# Editing a nanobody against a type II secretion system protein

The target is a type II secretion system protein from Verrucomicrobiales: MTLIGMSMFAVSGYREWQRGSEAARVLRMVYNAQRTYLAEHPTESVSSLTATKVIPYLSDNSSVMPTAIAIDGSDLTVKVSVSPPVLVDDDGNDYDPSGDTDDGLWDVGG

The starting nanobody, numbered sequentially: QVQLQESGGGLVQAGGSLRLSCAASGSISSSDPMGWYRQAPGKQREFVAISQGSSAKYAGSVKGRFTISRDNAKNTVYLQMNSLEPEDTAVYYCNVDKGSREYWGQGTQVTVSA

Backbone model:
């Protein structure tokens, strides 16, 4: 497998890396909020989580669930009913363009 | 089954204060989070404050100005809103988190004039 497009897309590659890295930071904050909520509600499962339940536990004191940006600049929302949390597109499909859930780009990382 | 009734909204000048109340009917534990969200026209609903047990959490935009308190004997949560700003204008909703089920009130209008 060749390293396709890295040198040919240096400017767009930086923007995409920036978006993926920022998305990962958002997901890590939400992940910590999920863990805090579940620790305080030990009989609840991840599947019962909603944005309403998680928002009060965000470390930045945000009043809304944060969003992230896809490679193409479109908005992504956080799916909080799985752990670690994932990003979804407008159709509700999971979004991780790298395909590697541990690389820290549009995922929580390792 | 839980029903929530908000009260205490109204019109107030900037710098003023209001106290909102939310009375819950039905079975509520002190460990069930109760709190407040708000929604201004054209904006998404925003977290304001939540009370659970002896703990309280606040959105950054209201921290230091708003205080949530709770009377577990009356199943009632209060929101004391001080130093009100026009940006606080919204419908304020009470919420109770009963695990997998969330309950919401009908909302009470708060309007802060410049």
């Amino acid at each position: 497998m060749t390293l396709i497009g890295m040198s040919m897309f240096a400017v767009s590659g930086y923007r995409e890396w920036q978006r993926g890295s920022e998305a990962a930071r958002v997901l890590r904050m939400v992940y910590n909020a999920q863990r805090t909520y579940l620790a305080e509600h030990p009989t609840e499962s991840v599947s019962s989580l909603t944005a309403t339940k998680v928002i009060p536990y965000l470390s930045d004191n945000s009043s809304v669930m944060p969003t992230a940006i896809a490679i193409d600049g479109s908005d992504l929302t956080v799916k909080v009913s799985v752990s670690p949390p994932v990003l979804v597109d407008d159709d509700g499909n999971d979004y991780d363009p790298s395909g590697d859930t541990d690389d820290g780009l549009w995922d929580v990382g390792g | 089954q839980v029903q929530l009734q908000e009260s205490g909204g109204g019109l107030v000048q900037a710098g003023g204060s209001l106290r909102l109340s939310c009375a819950a009917s039905g079975s509520i534990s002190s460990s069930d989070p109760m709190g407040w969200y708000r929604q201004a026209p054209g904006k998404q609903r925003e977290f304001v404050a939540i009370s659970q047990g002896s703990s309280a959490k606040y959105a950054g935009s209201v921290k230091g100005r708003f205080t949530i308190s709770r009377d577990n004997a009356k199943n009632t949560v209060y929101l004391q809103m001080n130093s009100l700003e026009p940006e606080d204008t919204a419908v304020y909703y009470c919420n109770v988190d009963k695990g997998s089920r969330e309950y919401w009130g009908q909302g009470t209008q708060v309007t802060v004039s410049a």

Every structure and effect reported here comes from computational prediction rather than measurement.

## A59P/D97F/E102L

Binder A59 rests against target S63, D97 salt-bridges target K53 and hydrogen-bonds to target Y37, and E102 hydrogen-bonds to target T50. Does A59P/D97F/E102L make the association less stable?

Yes, it is predicted to be far less stable, with no reliable pose. Putting hydrophobic residues against a polar patch may be responsible, though the proline could contribute. The starting design remains the template.

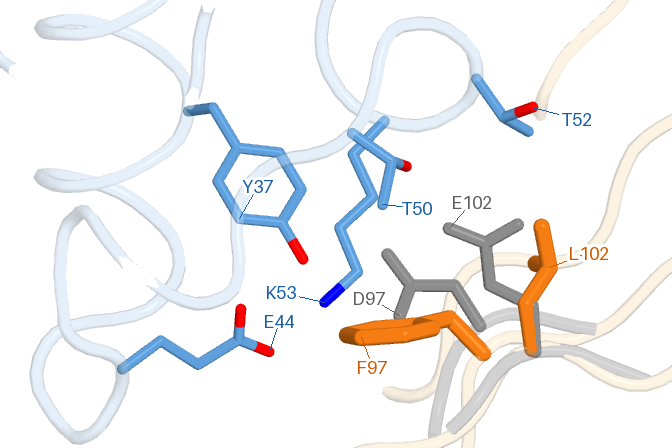
D97F and E102L near target Y37, T50 and K53, with old side chains gray, new ones orange and target residues blue. Throughout, dashed lines are the polar contacts of just the one model drawn; a bond that most other predictions lack is treated as absent in the text.

## G99K

Binder G99, in CDR3, hydrogen-bonds to target K53 through its backbone. Could G99K give a tighter hold?

No, the modelled hold is looser, and the edit is dropped. The placement becomes uncertain, so contacts offer no explanation.

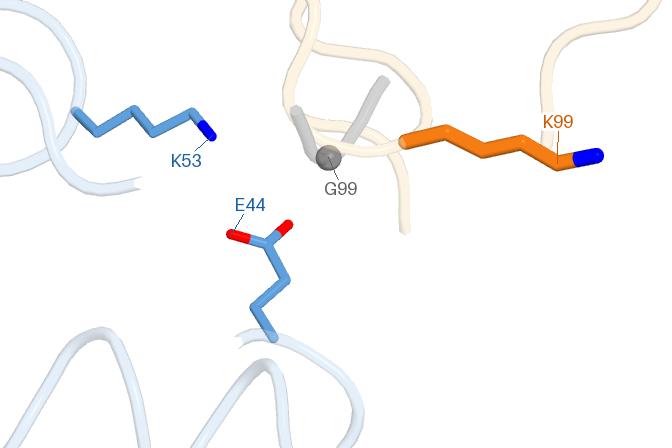
G99K beside target E44 and K53.

## D97N

Binder D97 pairs with target K53 but also sits near the like-charged target E44. Would D97N be expected to raise or lower binding?

Raise it, most likely, and this becomes the template. In a shifted pose, N97 hydrogen-bonds to target T50 and T52 and still lies against K53. In this setting, a neutral amide may avoid repulsion from E44 while keeping polar contacts.

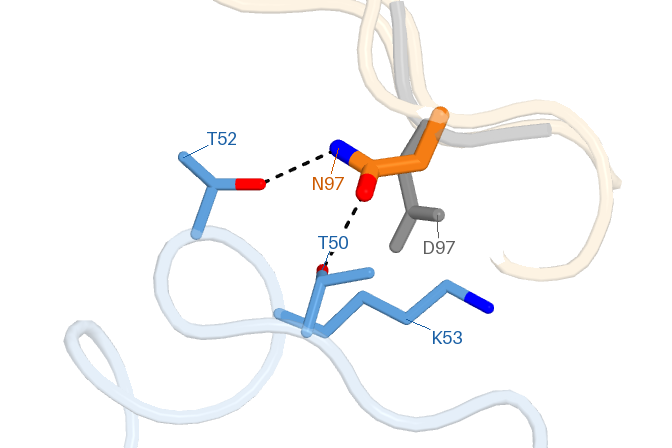
D97N with target T50, T52 and K53.

## Q52Y/S100P

Binder Q52, in CDR2, hydrogen-bonds to target Y37, H41 and E44, while S100 touches target S48. Does Q52Y/S100P destabilize the complex?

Yes, predicted stability falls, so the template stays. The binder shifts, Y52 leans on target E40 and Y57, and P100's backbone bonds to target K53. The new packing may not repay the loss of glutamine's hydrogen bonds in this pose.

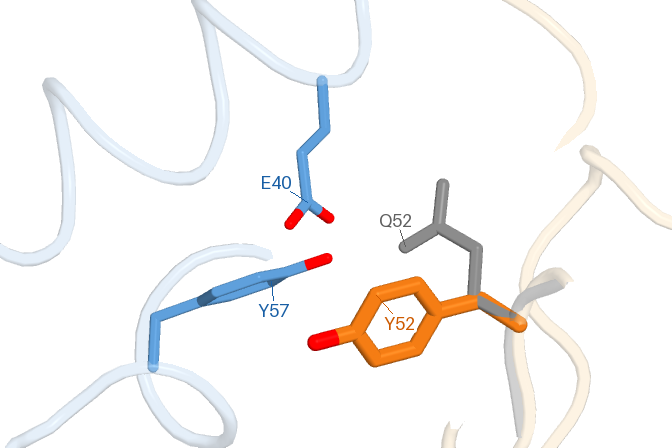
Q52Y near target E40 and Y57.

## Q52F/K57D/S100H

Besides Q52 and S100, this step changes binder K57, which lies against target P56 and Y57. Could Q52F/K57D/S100H tighten the hold?

No, the computed hold is far looser, with no dependable pose, and the edits are discarded. Aspartate lacks lysine's long carbon chain for packing, but no single edit can be blamed.

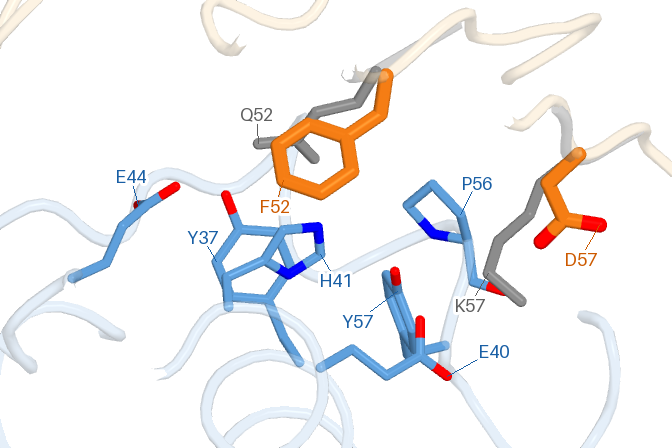
Q52F and K57D among target Y37, H41, P56 and Y57.

## P33N/G99K

Binder P33, in CDR1, now rests on target K53, which G99's backbone also bonds to. Should P33N/G99K raise or lower binding?

Raise it, the prediction says, and both edits join the template. The pose moves, N33 hydrogen-bonds to target H41 and Y57, and K99 only grazes the target. G99K alone lowered predicted binding earlier, so its effect may depend on its neighbors, or N33 may compensate.

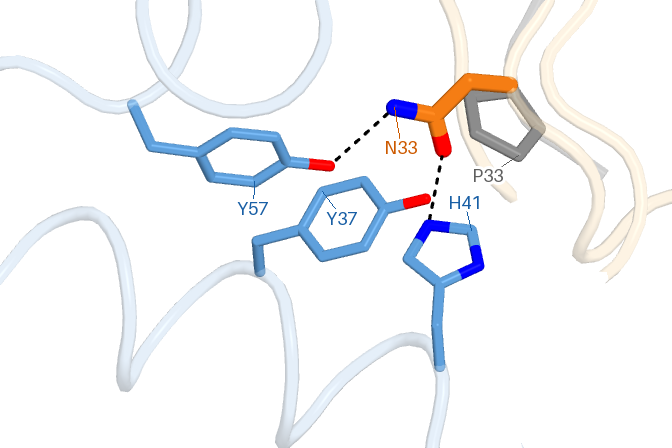
P33N with target Y37, H41 and Y57.

## S100Y

Binder S100 now makes a backbone hydrogen bond to target K53. Does S100Y weaken the association?

Yes, it is modelled as far weaker, with no trustworthy pose, and the template is unchanged. A bulky ring may disturb how this loop sits.

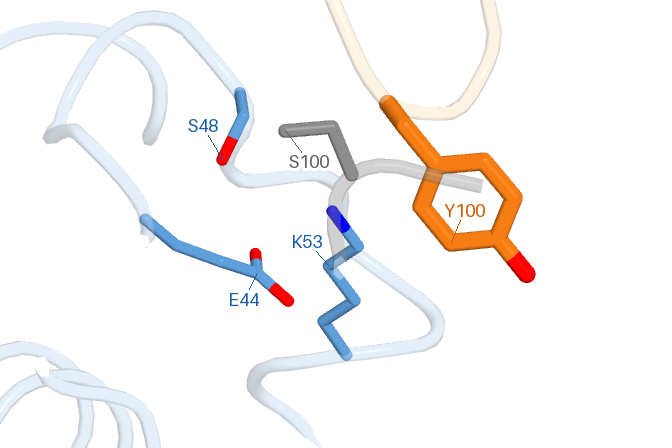
S100Y near target E44, S48 and K53.

## Y58A/N97Y/E102L

Binder Y58 brushes target N61, N97 lies against target K53, and E102 hydrogen-bonds to target T50. Could Y58A/N97Y/E102L strengthen the grip?

No, the predicted grip is far looser and the placement unresolved, so none is kept. As in the first step, an aromatic at 97 accompanies leucine at 102, a pairing that may not suit this polar surface.

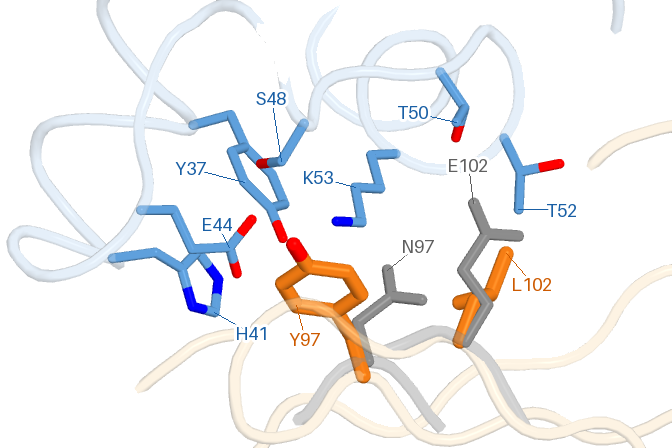
N97Y and E102L around target T50, T52 and K53.

## N97Q

Binder N97 touches target K53, and N97Q lengthens it by one carbon. Would that raise or lower expected binding?

Lower it, most likely, so N97 stays. Q97 keeps the K53 contact and adds a hydrogen bond to the backbone of target T52. Those contacts don't explain the loss, though the longer side chain may fit less comfortably.

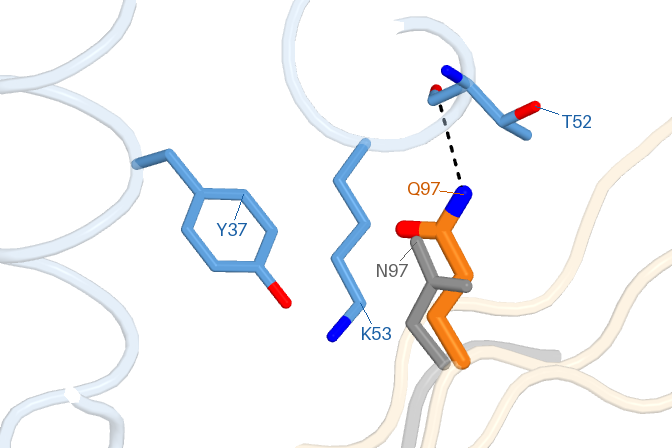
N97Q with target Y37, T52 and K53.

## Q52P/N95L/R101A

Binder Q52 now rests on target E40, while N95 and R101 only skim target T52 and K53, respectively. Does Q52P/N95L/R101A make the association less stable?

No, it is predicted to become more stable, and all three enter the template. The new residues make little or no target contact. However, binder S54 gains a hydrogen bond to target E40, and K99 reaches target E44 and the backbone of T43. The benefit may be indirect, through loop shape.

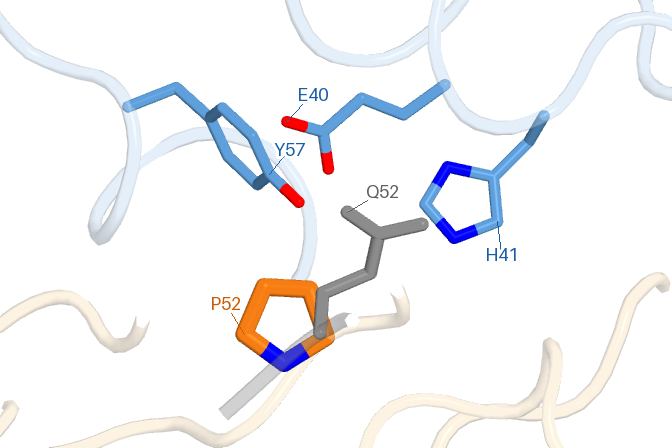
Q52P near target E40, H41 and Y57.

## N97Y/E102I

Binder N97 sits against target K53, and E102 now hydrogen-bonds to target T52. Could N97Y/E102I give a firmer hold?

No, the modelled hold is far looser, and the template stands. The binder moves, neither new residue finds a steady partner, and K99 loses its contacts. This again suggests that the patch disfavors large, mostly nonpolar replacements.

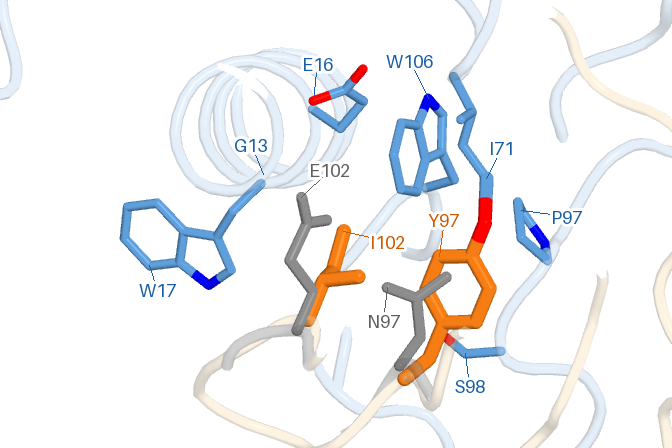
N97Y and E102I, shown with target E16, W17 and W106.

## P52Q

Binder P52 lightly touches target E40 and Y57. Would restoring glutamine with P52Q raise or lower binding?

Neither; predicted binding is about the same, and P52 stays. Q52 hydrogen-bonds to target Y57, while binder N33 loses its bond there and S54 loses its bond to target E40. These trades may cancel, and proline alone seems not to explain the earlier gain.

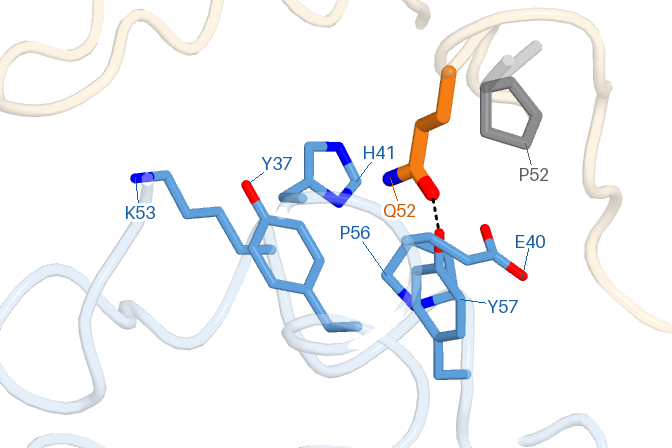
P52Q among target E40, H41 and Y57.

## N33P

Binder N33 hydrogen-bonds to target H41 and Y57. Does N33P reduce stability?

No, computed stability is similar, and the template keeps N33. Proline only grazes H41, while binder E102 regains a bond to target T50. The asparagine's bonds therefore appear dispensable in this template.

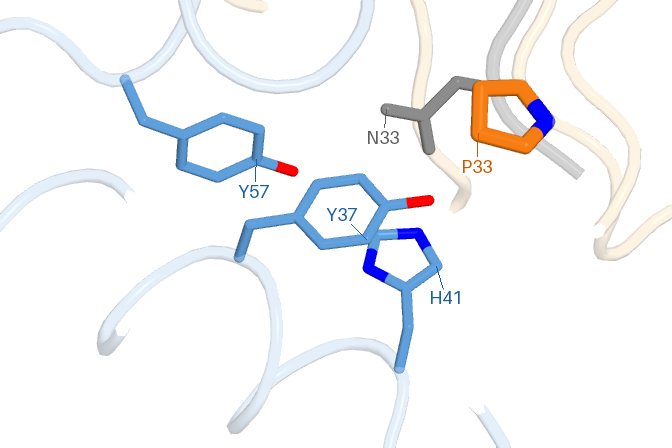
N33P with target Y37, H41 and Y57.

## N97R

Binder N97 lies against the positively charged target K53. Could N97R tighten the hold?

No, the predicted hold is far looser, with no convincing pose, so the edit is dropped. Arginine probably brings both too much bulk and a like charge next to K53.

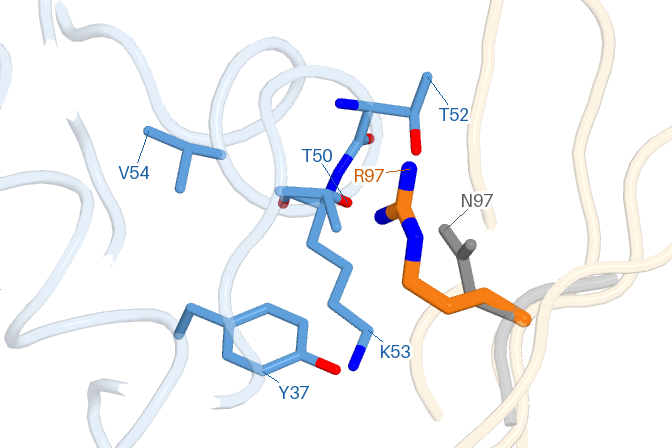
N97R near target T50, T52 and K53.

## N97S/K99G/E102D

Binder N97 touches target K53, K99 reaches target T43, E44 and K53, and E102 bonds to target T52. Would N97S/K99G/E102D be expected to raise or lower binding?

Lower it, most likely, leaving the template as it is. S97 and D102 both hydrogen-bond to T52, but G99 keeps only the backbone bond to K53. Losing lysine's reach may matter, although this step doesn't isolate it.

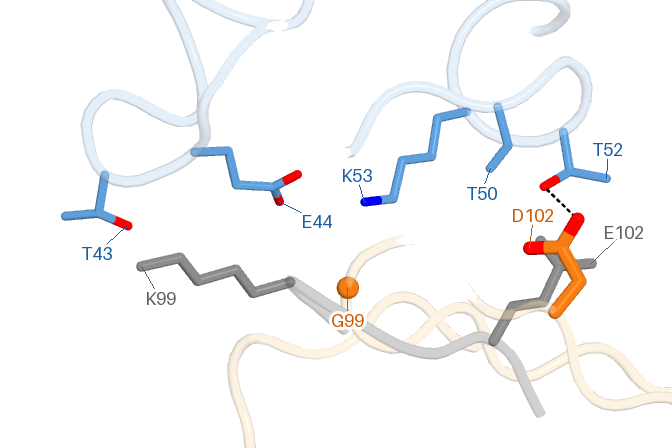
K99G and E102D with target T43, E44, T52 and K53.

## S31G/Y58Q/K99R

Binder S31 bonds to target H41 through its backbone, Y58 brushes target N61, and K99 bonds to the backbone of target T43. Does S31G/Y58Q/K99R make the complex less stable?

Yes, modelled stability drops, and none is kept. R99 still touches target E44 and K53, but the T43 bond disappears, as does the backbone bond from position 31. Several small losses may add up.

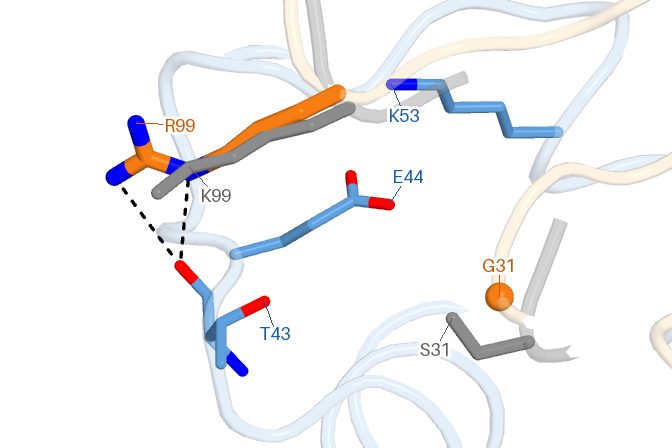
K99R and S31G, shown with target T43, E44 and K53.

## N33D/N97D

Binder N33 bonds to target H41 and Y57, and N97 rests on target K53. Could N33D/N97D give a tighter hold?

No, the predicted hold stays similar, and the template is retained. D33 keeps both bonds, while D97 salt-bridges K53 and hydrogen-bonds to target Y37. Aspartate at 97 seems acceptable here, perhaps because binder K99 now offsets the charge of target E44.

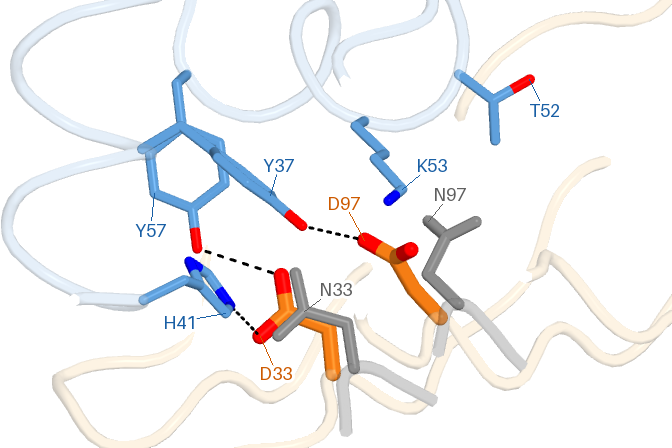
N33D and N97D with target Y37, H41, K53 and Y57.

## The best design and what the target wants

The best design carries P33N/Q52P/N95L/D97N/G99K/R101A and is predicted to bind far better than the start, with a confidently modelled interface: QVQLQESGGGLVQAGGSLRLSCAASGSISSSDNMGWYRQAPGKQREFVAISPGSSAKYAGSVKGRFTISRDNAKNTVYLQMNSLEPEDTAVYYCLVNKKSAEYWGQGTQVTVSA

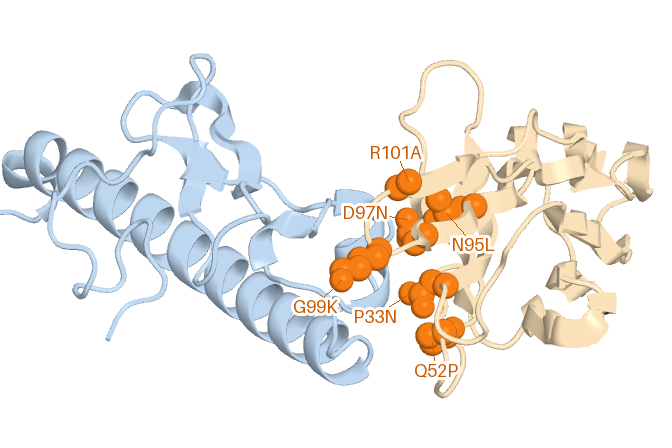
The final complex, with the target pale blue, the binder pale orange and the changed side chains as orange spheres.

Much of the modelled interface rests on binder residues that no step changed, so their alternatives are untested. The aromatic Y37 and W104 sit on target T52, F47 and I50 cover target P56, and Q44, E46 and G60 meet the target loop from N61 to V64.

In the binder's CDR3, the predictions favor a short polar residue at 97, asparagine or, in the right setting, aspartate, against target K53. They also favor backbone bonds to K53 from positions 98 and 99, and serine over tyrosine at 100. Lysine at 99, reaching target T43 and E44, suits the later template, though it hurt the start. Glutamate at 102 supplies a hydrogen bond to target T50 or T52.

Near target H41 and Y57 there is more freedom: binder position 33 accepts asparagine, proline or apparently aspartate, and 52 accepts proline or glutamine.

The predictions argue against arginine or glutamine at binder position 97 and tyrosine at 100, each tested alone. Aromatics at 52 or 97 and hydrophobic residues at 102 also fare poorly, but only appeared alongside other edits, so that warning is less certain.